The target is a putative Fis-like DNA-binding protein from Pseudomonadota. Its site is mostly helical, with hydrophobic side chains bordered by charged ones and a short polar loop.

Target sequence: MNLLTLRNESNQGSGQDAALDGEGTSGSPLRSAVSRAVARYLKDMDDHANGDLFALLMAEVEAPMLAEVMRHCEGKQVRAAEVLGINRATLRKKLRQYGLA

The starting binder, an antibody Fv: VH: EVQLVESGGDLVKPGGSLKLSCAASGFTFSDYSMSWVRQTPDKRLEWVATINQDGSKKYYPDTVKGRFTISRDNAKNTLYLQMSSLKSEDTAMYYCTRGLIMLPAAPLIMGYWGQGTSVTVSS VL: NIMMTQSPSSLAVSAGEKVTMNCKSSQSLFLHLLDRNLLAWYQQKPGQSPKLLIYWASTRHSGVPDRFTGSGSGTDFTLTISSVQTEDLAVYYCHQYLSSSSHTFGGGTKLEIK

Here is the predicted structure of the unmutated complex.
């Protein structure tokens, strides 16, 4: 289950309704989705957890964030870097790493 | 084109040491995780070691942990495997492998393979 | 430790026939965080190094012909060759890569062309 997919599946009718349905999690839909995804990862990996989680989770978040910002900026990396609040060299490296440029 | 060329395989006695090298070209070496995979005489494939892009994380199976050390020199585009306390069961063809780009678990996939270098551990 | 079992160990077919080979893991390879099965297939032709065919159980690597299809989920996976060519003579290996420290290959399925 993808972190963005969790939010989208939960929020087909309303994002606020999805947040209200989350028990034992934070108030925001994004925070709730991350908590559920991490909890499921730990259950899936059980005795194989070995320090992969941070990199896996950040990649699942960064890749779609970069793709959406690049789409919004019509491929203009200077504008995308300004929107993201990161320098252009950092953006170029991340785009290459994720196969987005 | 991606090229991986292993070297340093040899005949060694049990308890000996050996250092393998893998020269990489045709891609930005520091962008990719790298692994060693060996193929034993019975044709089974066995993962040996993995190193991340900057060398800060190294991973081994229990069968070689404490005896083998993976390392990389990103300035020289070279991957290494230092083997010590060698045993007869370490006899194999050793392959250098490169991961795929940084998408869901893609760095863990052995996307490209070298030609291999042969290690024989025999008394 | 995750065991990977391939079947059959070998088979022989005529060119143009459909081939199915199986890979079973002792634990689920489906990772919900990624919505992916962490299973790959490799081809090793005689005298050559292994070559990546399929990853994420069903995604063909660049340049792999569409006659190669990966399928399955969880613990049961299948590699299918819809119309075998003479150049497909090889040993085929499945590989689980559940984490950075968990990699297991199956014992291989040898495909011969008659």
């Amino acid at each position: 289950m993808n972190l963005l997919t969790l939010r989208n599946e939960s929020n087909q009718g309303s994002g606020q309704d999805a947040a209200l349905d989350g028990e034992g999690t934070s108030g925001s839909p994004l925070r709730s989705a991350v908590s559920r995804a991490v909890a499921r990862y730990l259950k899936d990996m059980d005795d194989h957890a070995n320090g992969d989680l941070f990199a896996l989770l950040m990649a699942e978040v960064e890749a779609p964030m970069l793709a959406e910002v690049m789409r919004h900026c019509e491929g203009k990396q200077v504008r995308a870097a300004e929107v993201l609040g990161i320098n252009r060299a950092t953006l170029r490296k991340k785009l290459r790493q994720y196969g987005l440029a | 084109e991606v090229q991986l060329v292993e070297s340093g395989g040899d005949l060694v006695k049990p308890g000996g040491s050996l250092k393998l090298s893998c020269a990489a070209s045709g891609f930005t070496f520091s962008d990719y995780s790298m692994s060693w995979v060996r193929q034993t005489p019975d044709k089974r494939l066995e993962w040996v070691a993995t190193i991340n892009q900057d060398g800060s994380k190294k991973y081994y199976p229990d069968t070689v942990k404490g005896r083998f050390t993976i390392s990389r020199d990103n300035a020289k585009n070279t991957l290494y495997l230092q083997m010590s306390s060698l045993k007869s069961e370490d006899t194999a063809m050793y392959y250098c492998t490169r991961g795929l780009i940084m998408l869901p678990a893609a760095p863990l996939i052995m996307g490209y393979w070298g030609q291999g270098t042969s290690v024989t551990v025999s008394s | 430790n995750i065991m990977m079992t391939q079947s059959p160990s070998s088979l022989a077919v005529s060119a143009g026939e459909k081939v199915t080979m199986n890979c079973k893991s002792s634990q689920s390879l489906f990772l919900h965080l990624l919505d992916r099965n962490l299973l790959a297939w490799y081809q090793q032709k005689p005298g050559q190094s292994p070559k990546l065919l399929i990853y994420w159980a069903s995604t063909r690597h660049s340049g792999v012909p569409d006659r190669f299809t990966g399928s399955g989920s969880g613990t049961d996976f299948t590699l299918t060759i819809s119309s075998v060519q003479t150049e497909d003579l090889a040993v085929y290996y499945c590989h689980q890569y559940l984490s950075s420290s968990s990699h297991t290959f199956g014992g291989g399925t040898k495909l011969e062309i008659k």

Binder residues carry H: or L: for the heavy or light chain, and target residues have no prefix. Numbering runs sequentially along each chain, not by an antibody scheme. All structures and outcomes here are computed, not measured.

In a word, the prediction for H:I101M + L:L33Q is worse, and by a wide margin. In the starting design, L:Leu33 of CDR-L1 rests against Tyr41, while H:Ile101 of CDR-H3 only grazes Gln97, Tyr98 and Gly99. The variant cannot be placed reliably on the target. A polar amide may suit the Tyr41 ring less well than leucine, though the two edits cannot be separated.

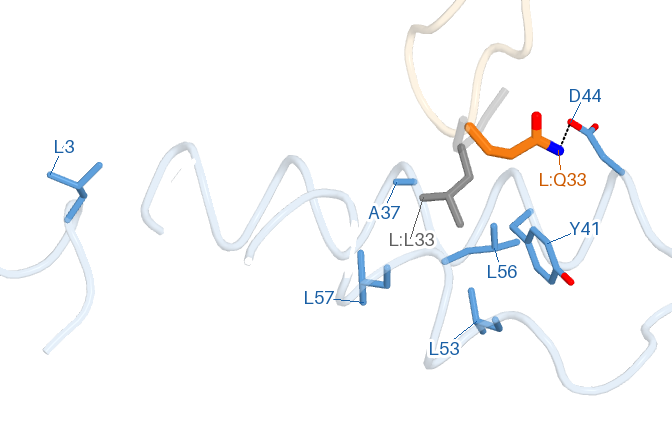
The L:L33Q edit near Tyr41, Leu56 and Leu57, with the old side chain gray, the new one orange and target residues blue. Dashes in these pictures mark polar contacts in a single prediction; some don't hold up in repeat predictions, and the text doesn't count them.

The sequence containing L:L31H + L:L34W is predicted to bind far more loosely than the starting design. L:Leu31 ordinarily nestles among Tyr41, Asp44 and Met45, and L:Leu34 lies against Leu56 and Glu60. No dependable pose emerges with the rings in their place, perhaps because histidine adds polarity and tryptophan bulk.

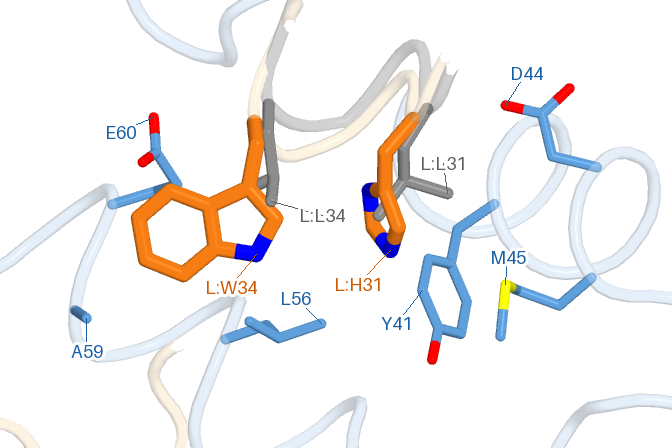
L:L31H + L:L34W laid onto the earlier design's pose, beside Tyr41, Met45, Leu56 and Glu60.

The L:L33Y + L:L34K variant is expected to associate much less readily than the starting design. It replaces the leucine on Tyr41 with a larger ring and the leucine on Leu56 and Glu60 with a cation. Lysine could in principle pair with Glu60, but the binding geometry is too uncertain to show this.

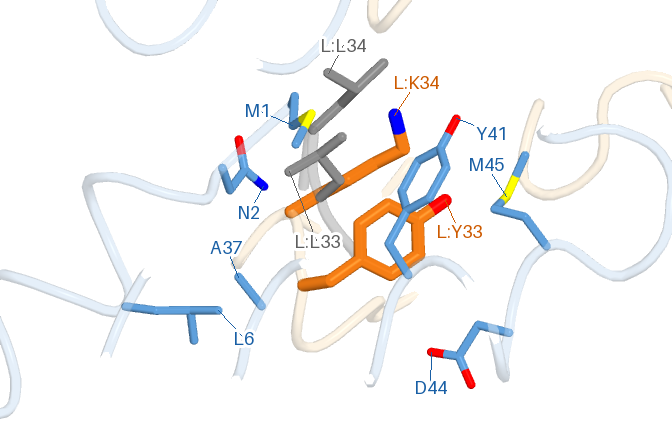
L:L33Y + L:L34K with Ala37, Tyr41, Asp44 and Met45.

H:I101G + H:P107Y strengthens predicted binding. Glycine gives up the marginal contacts of H:Ile101, and H:Tyr107 brushes Ala55, where proline had no lasting contact. The clearer gains lie between them: H:Leu103 now meets Gln97, and H:Pro104 settles against Ala55 and Leu56. Adding a glycine and removing a proline may let CDR-H3 seat itself better. Both edits carry forward into the best design so far.

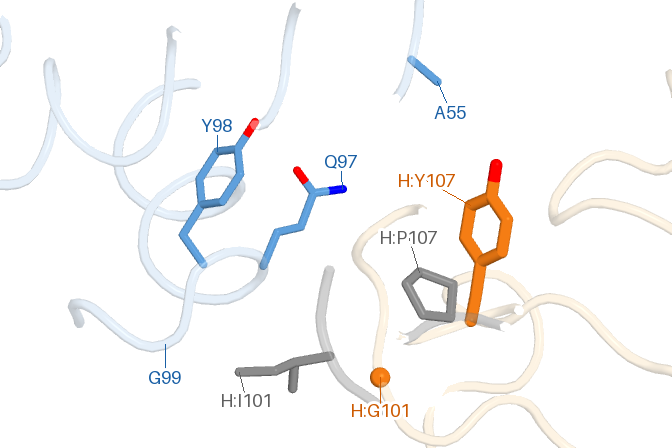
H:I101G + H:P107Y with Ala55, Gln97, Tyr98 and Gly99.

The L:F30Y + L:H32D variant binds worse in the model than the best design so far. L:His32 lies against Arg40 and Asp44 and hydrogen-bonds to both, with a backbone bond to Asp44 as well. Aspartate forms a salt bridge with Arg40 but abandons Asp44, and L:Tyr30 loses the phenylalanine's faint touch on that residue. The salt bridge appears a poor exchange for engaging both charges.

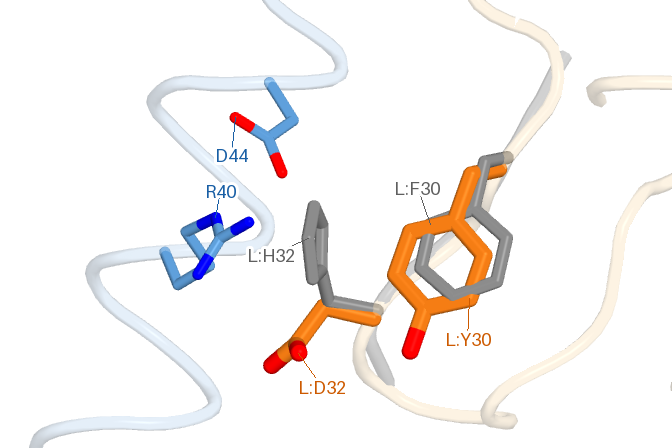
L:F30Y + L:H32D beside Arg40 and Asp44.

As a result of L:L31K + L:L34R, predicted affinity falls steeply. The leucines that covered Tyr41, Met45 and Leu56 become long cations, and the complex has no trustworthy arrangement. Although Asp44 and Glu60 are close, they probably cannot repay the cost of putting charge on a hydrophobic surface.

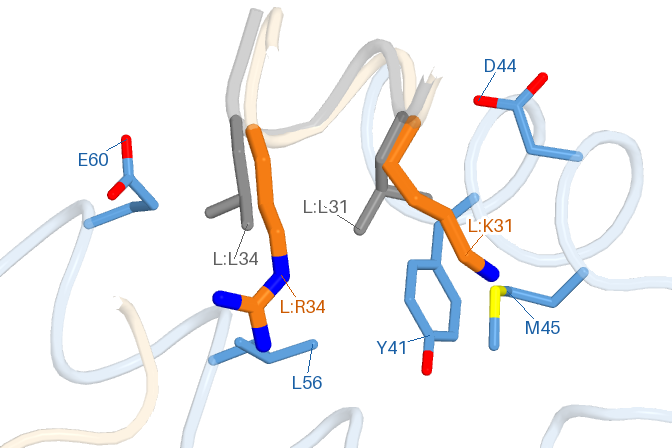
L:L31K + L:L34R laid onto the earlier design's pose, with Tyr41, Asp44, Met45, Leu56 and Glu60.

For L:L31V + L:H32D, the one-word prediction is worse. The shorter valine keeps Tyr41 but no longer reaches Asp44 or Met45. Aspartate touches Arg40 without any of the histidine's hydrogen bonds. A new hydrogen bond from L:Ser102 to His48 seems too little to offset these losses.

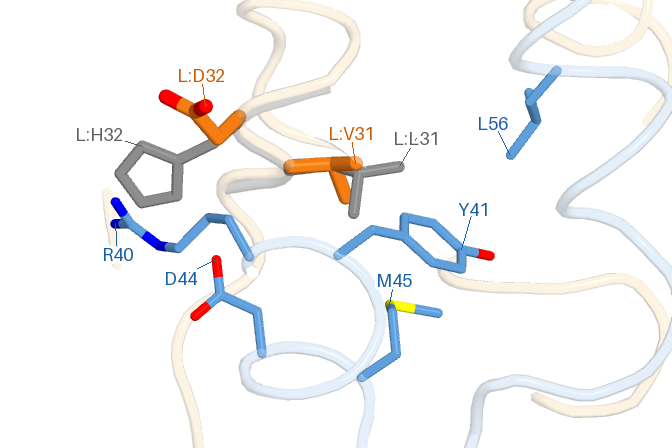
L:L31V + L:H32D with Arg40, Tyr41, Asp44 and Met45.

The sequence containing H:P104K + L:L31Y is computed to bind far more loosely. Beforehand, H:Pro104 sits on Ala55, Leu56 and Ala59, and L:Leu31 on Tyr41, Asp44 and Met45. Afterward, the binder's position is unresolved. Lysine may be ill suited to the nonpolar patch, tyrosine may crowd its neighbors, or both.

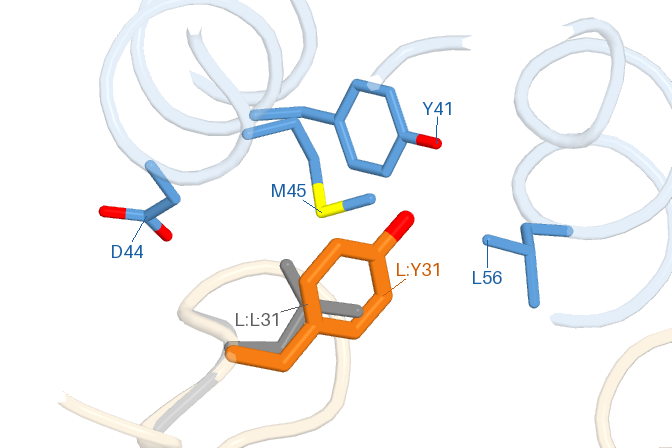
L:L31Y laid onto the earlier design's pose, near Tyr41, Asp44, Met45 and Leu56.

The H:A105Y + L:L34W variant is predicted to associate much less readily than the best design so far. Tryptophan keeps the leucine's contacts with Leu56 and Glu60 and adds a hydrogen bond to Glu60. H:Tyr105 skims both residues, where alanine skimmed only Leu56. However, L:Leu33 loses its own hold on Leu56, which suggests that the added bulk displaces a useful neighbor.

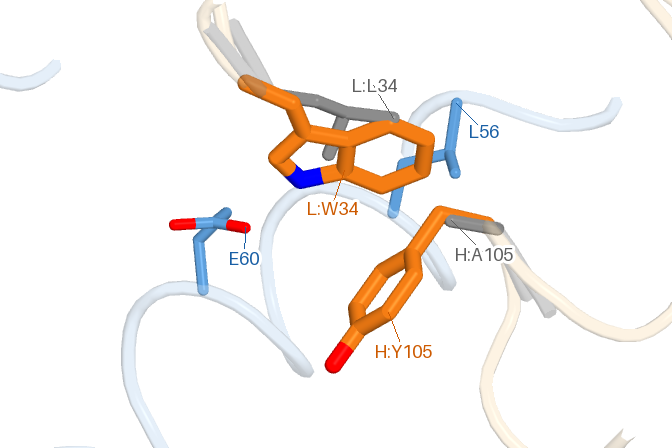
H:A105Y + L:L34W beside Leu56 and Glu60.

H:Y59L + L:H32S weakens modelled binding. The heavy-chain residue, in CDR-H2, grazes Asn50 before and after. Serine retains a hydrogen bond to Asp44 but loses Arg40 and the close packing of the histidine ring. That loss is the likelier cause, and it apparently outweighs a new salt bridge between H:Lys57 and Asp52.

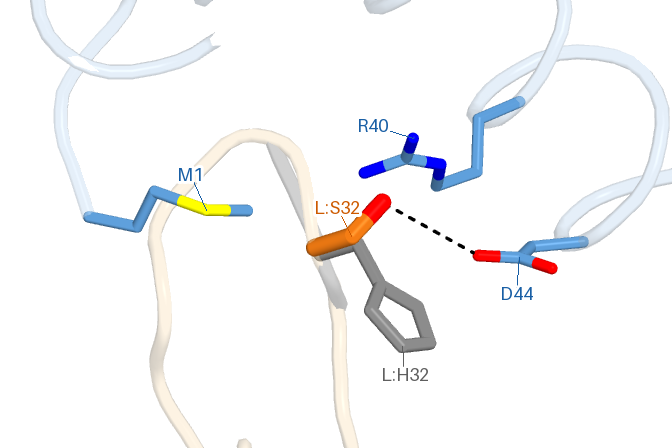
L:H32S with Arg40 and Asp44.

The L:L33Y + L:L98A variant binds far worse in the prediction. In the best design so far, L:Leu33 fits among Tyr41, Leu56 and Leu57, while L:Leu98 of CDR-L3 covers Met45 and His48. The variant finds no convincing pose, plausibly because tyrosine overfills one space and alanine underfills the other.

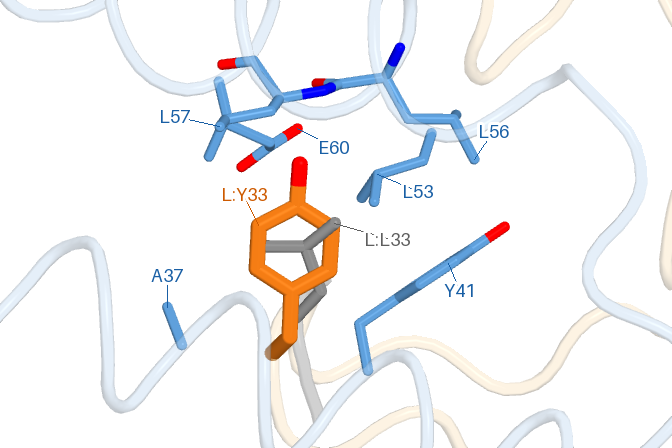
L:L33Y among Tyr41, Leu53, Leu56 and Leu57.

As a result of L:L34G + L:S100T, computed affinity drops sharply. Glycine gives up Leu56 and scarcely reaches Glu60, which L:Leu33 now contacts. In CDR-L3, threonine preserves the serine's hydrogen bonds to Asp52, presses against it and adds a bond to Asn50. Since those polar contacts survive, the missing leucine is the more visible explanation, though threonine may also contribute.

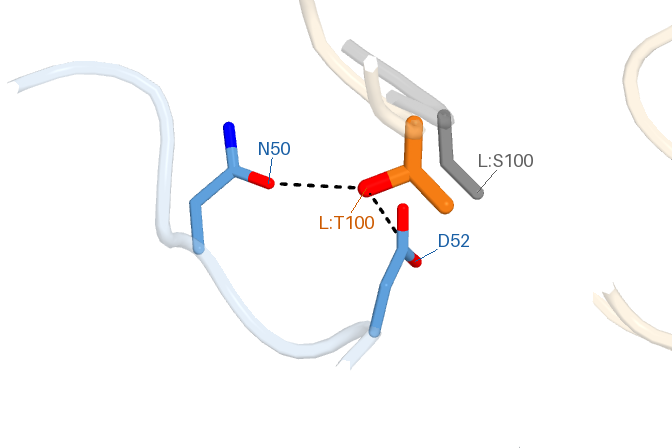
L:S100T beside Asn50 and Asp52.

Put briefly, the prediction for H:L103W + L:S100D is much worse. Tryptophan keeps Tyr98 but loses the leucine's contact with Gln97. Aspartate retains the backbone bond to Asp52, yet trades the serine's other hydrogen bond for a negative charge next to that carboxylate. Repulsion is a likely part of the penalty.

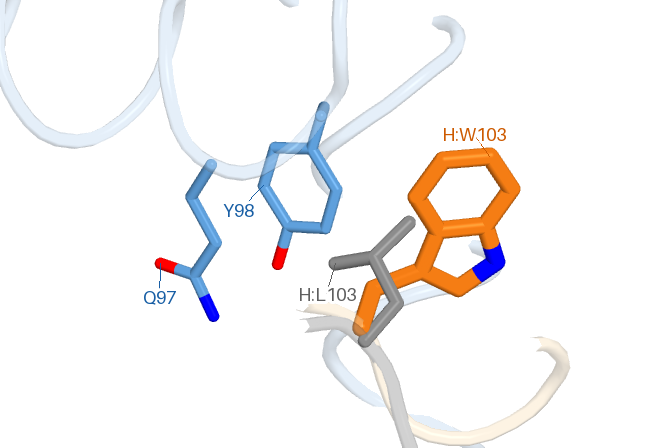
H:L103W with Gln97 and Tyr98.

The sequence containing L:L33S + L:S100T is expected to bind far more loosely. No reliable pose remains from which to read new contacts. Threonine kept the Asp52 bonds in an earlier variant, so suspicion falls mainly on the small, polar serine that replaces leucine among Tyr41, Leu56 and Leu57.

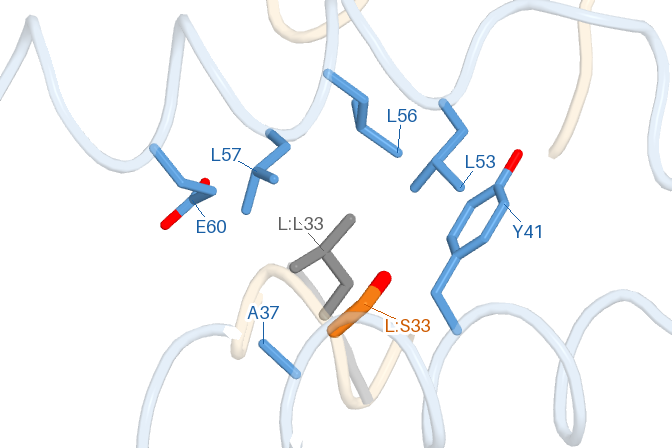
L:L33S near Tyr41, Leu53, Leu56 and Leu57.

The H:P104G + L:Q27Y variant is predicted to associate more readily than the best design so far. In CDR-L1, the glutamine's hydrogen bond to His48 gives way to a tyrosine that leans on His48 and hydrogen-bonds to the Asp44 backbone. Glycine surrenders the proline's packing and only brushes Leu56 and Ala59. Elsewhere, L:Leu34 loses Leu56, while H:Tyr107 gains a hydrogen bond to Asp52. The new tyrosine contacts may outweigh the lost packing, and both edits are kept.

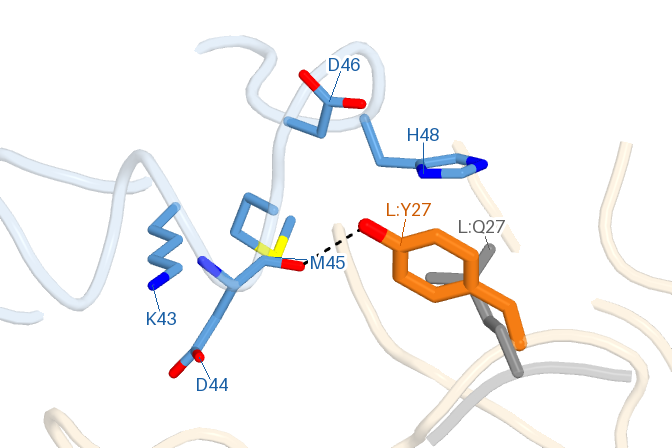
L:Q27Y with Asp44, Met45 and His48.

The best design overall combines H:I101G + H:P104G + H:P107Y + L:Q27Y. It is predicted to bind far better than the start, and its interface is modelled with confidence.

Final sequence: VH: EVQLVESGGDLVKPGGSLKLSCAASGFTFSDYSMSWVRQTPDKRLEWVATINQDGSKKYYPDTVKGRFTISRDNAKNTLYLQMSSLKSEDTAMYYCTRGLGMLGAAYLIMGYWGQGTSVTVSS VL: NIMMTQSPSSLAVSAGEKVTMNCKSSYSLFLHLLDRNLLAWYQQKPGQSPKLLIYWASTRHSGVPDRFTGSGSGTDFTLTISSVQTEDLAVYYCHQYLSSSSHTFGGGTKLEIK

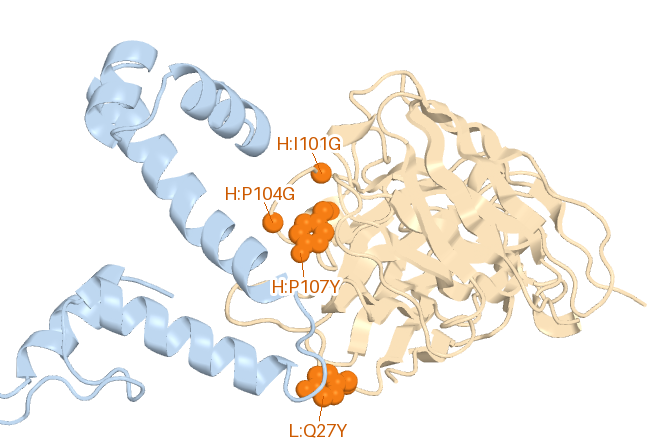
The whole final complex, with the target pale blue, the binder pale orange and the side chains that differ from the start as orange spheres.

Because every edit comes paired with another, preferences at single positions remain inferences. The predictions favor a core of medium-sized aliphatic side chains: L:Leu31 on Tyr41, Asp44 and Met45, L:Leu33 on Tyr41, Leu56 and Leu57, L:Leu34 against Glu60, and L:Leu98 on Met45. Around this core they favor hydrogen-bonding groups, with L:His32 spanning Arg40 and Asp44, L:Ser100 and H:Tyr107 meeting Asp52, L:Ser101 meeting Asn50, and L:Tyr27 reaching the Asp44 backbone while resting on His48. The heavy chain holds the target's C-terminal end through the H:Asp31 salt bridge to Arg96, H:Met102 on Gln97, and H:Leu103 on Gln97 and Tyr98, and its CDR-H3 accommodates H:Gly101 and H:Gly104.

The predictions disfavor charged, polar, bulky or smaller replacements for the CDR-L1 leucines, a replacement for L:His32 that engages only one of its partners, and an acid beside Asp52. An extra hydrogen bond or salt bridge does not rescue the variants that replace those leucines or that histidine.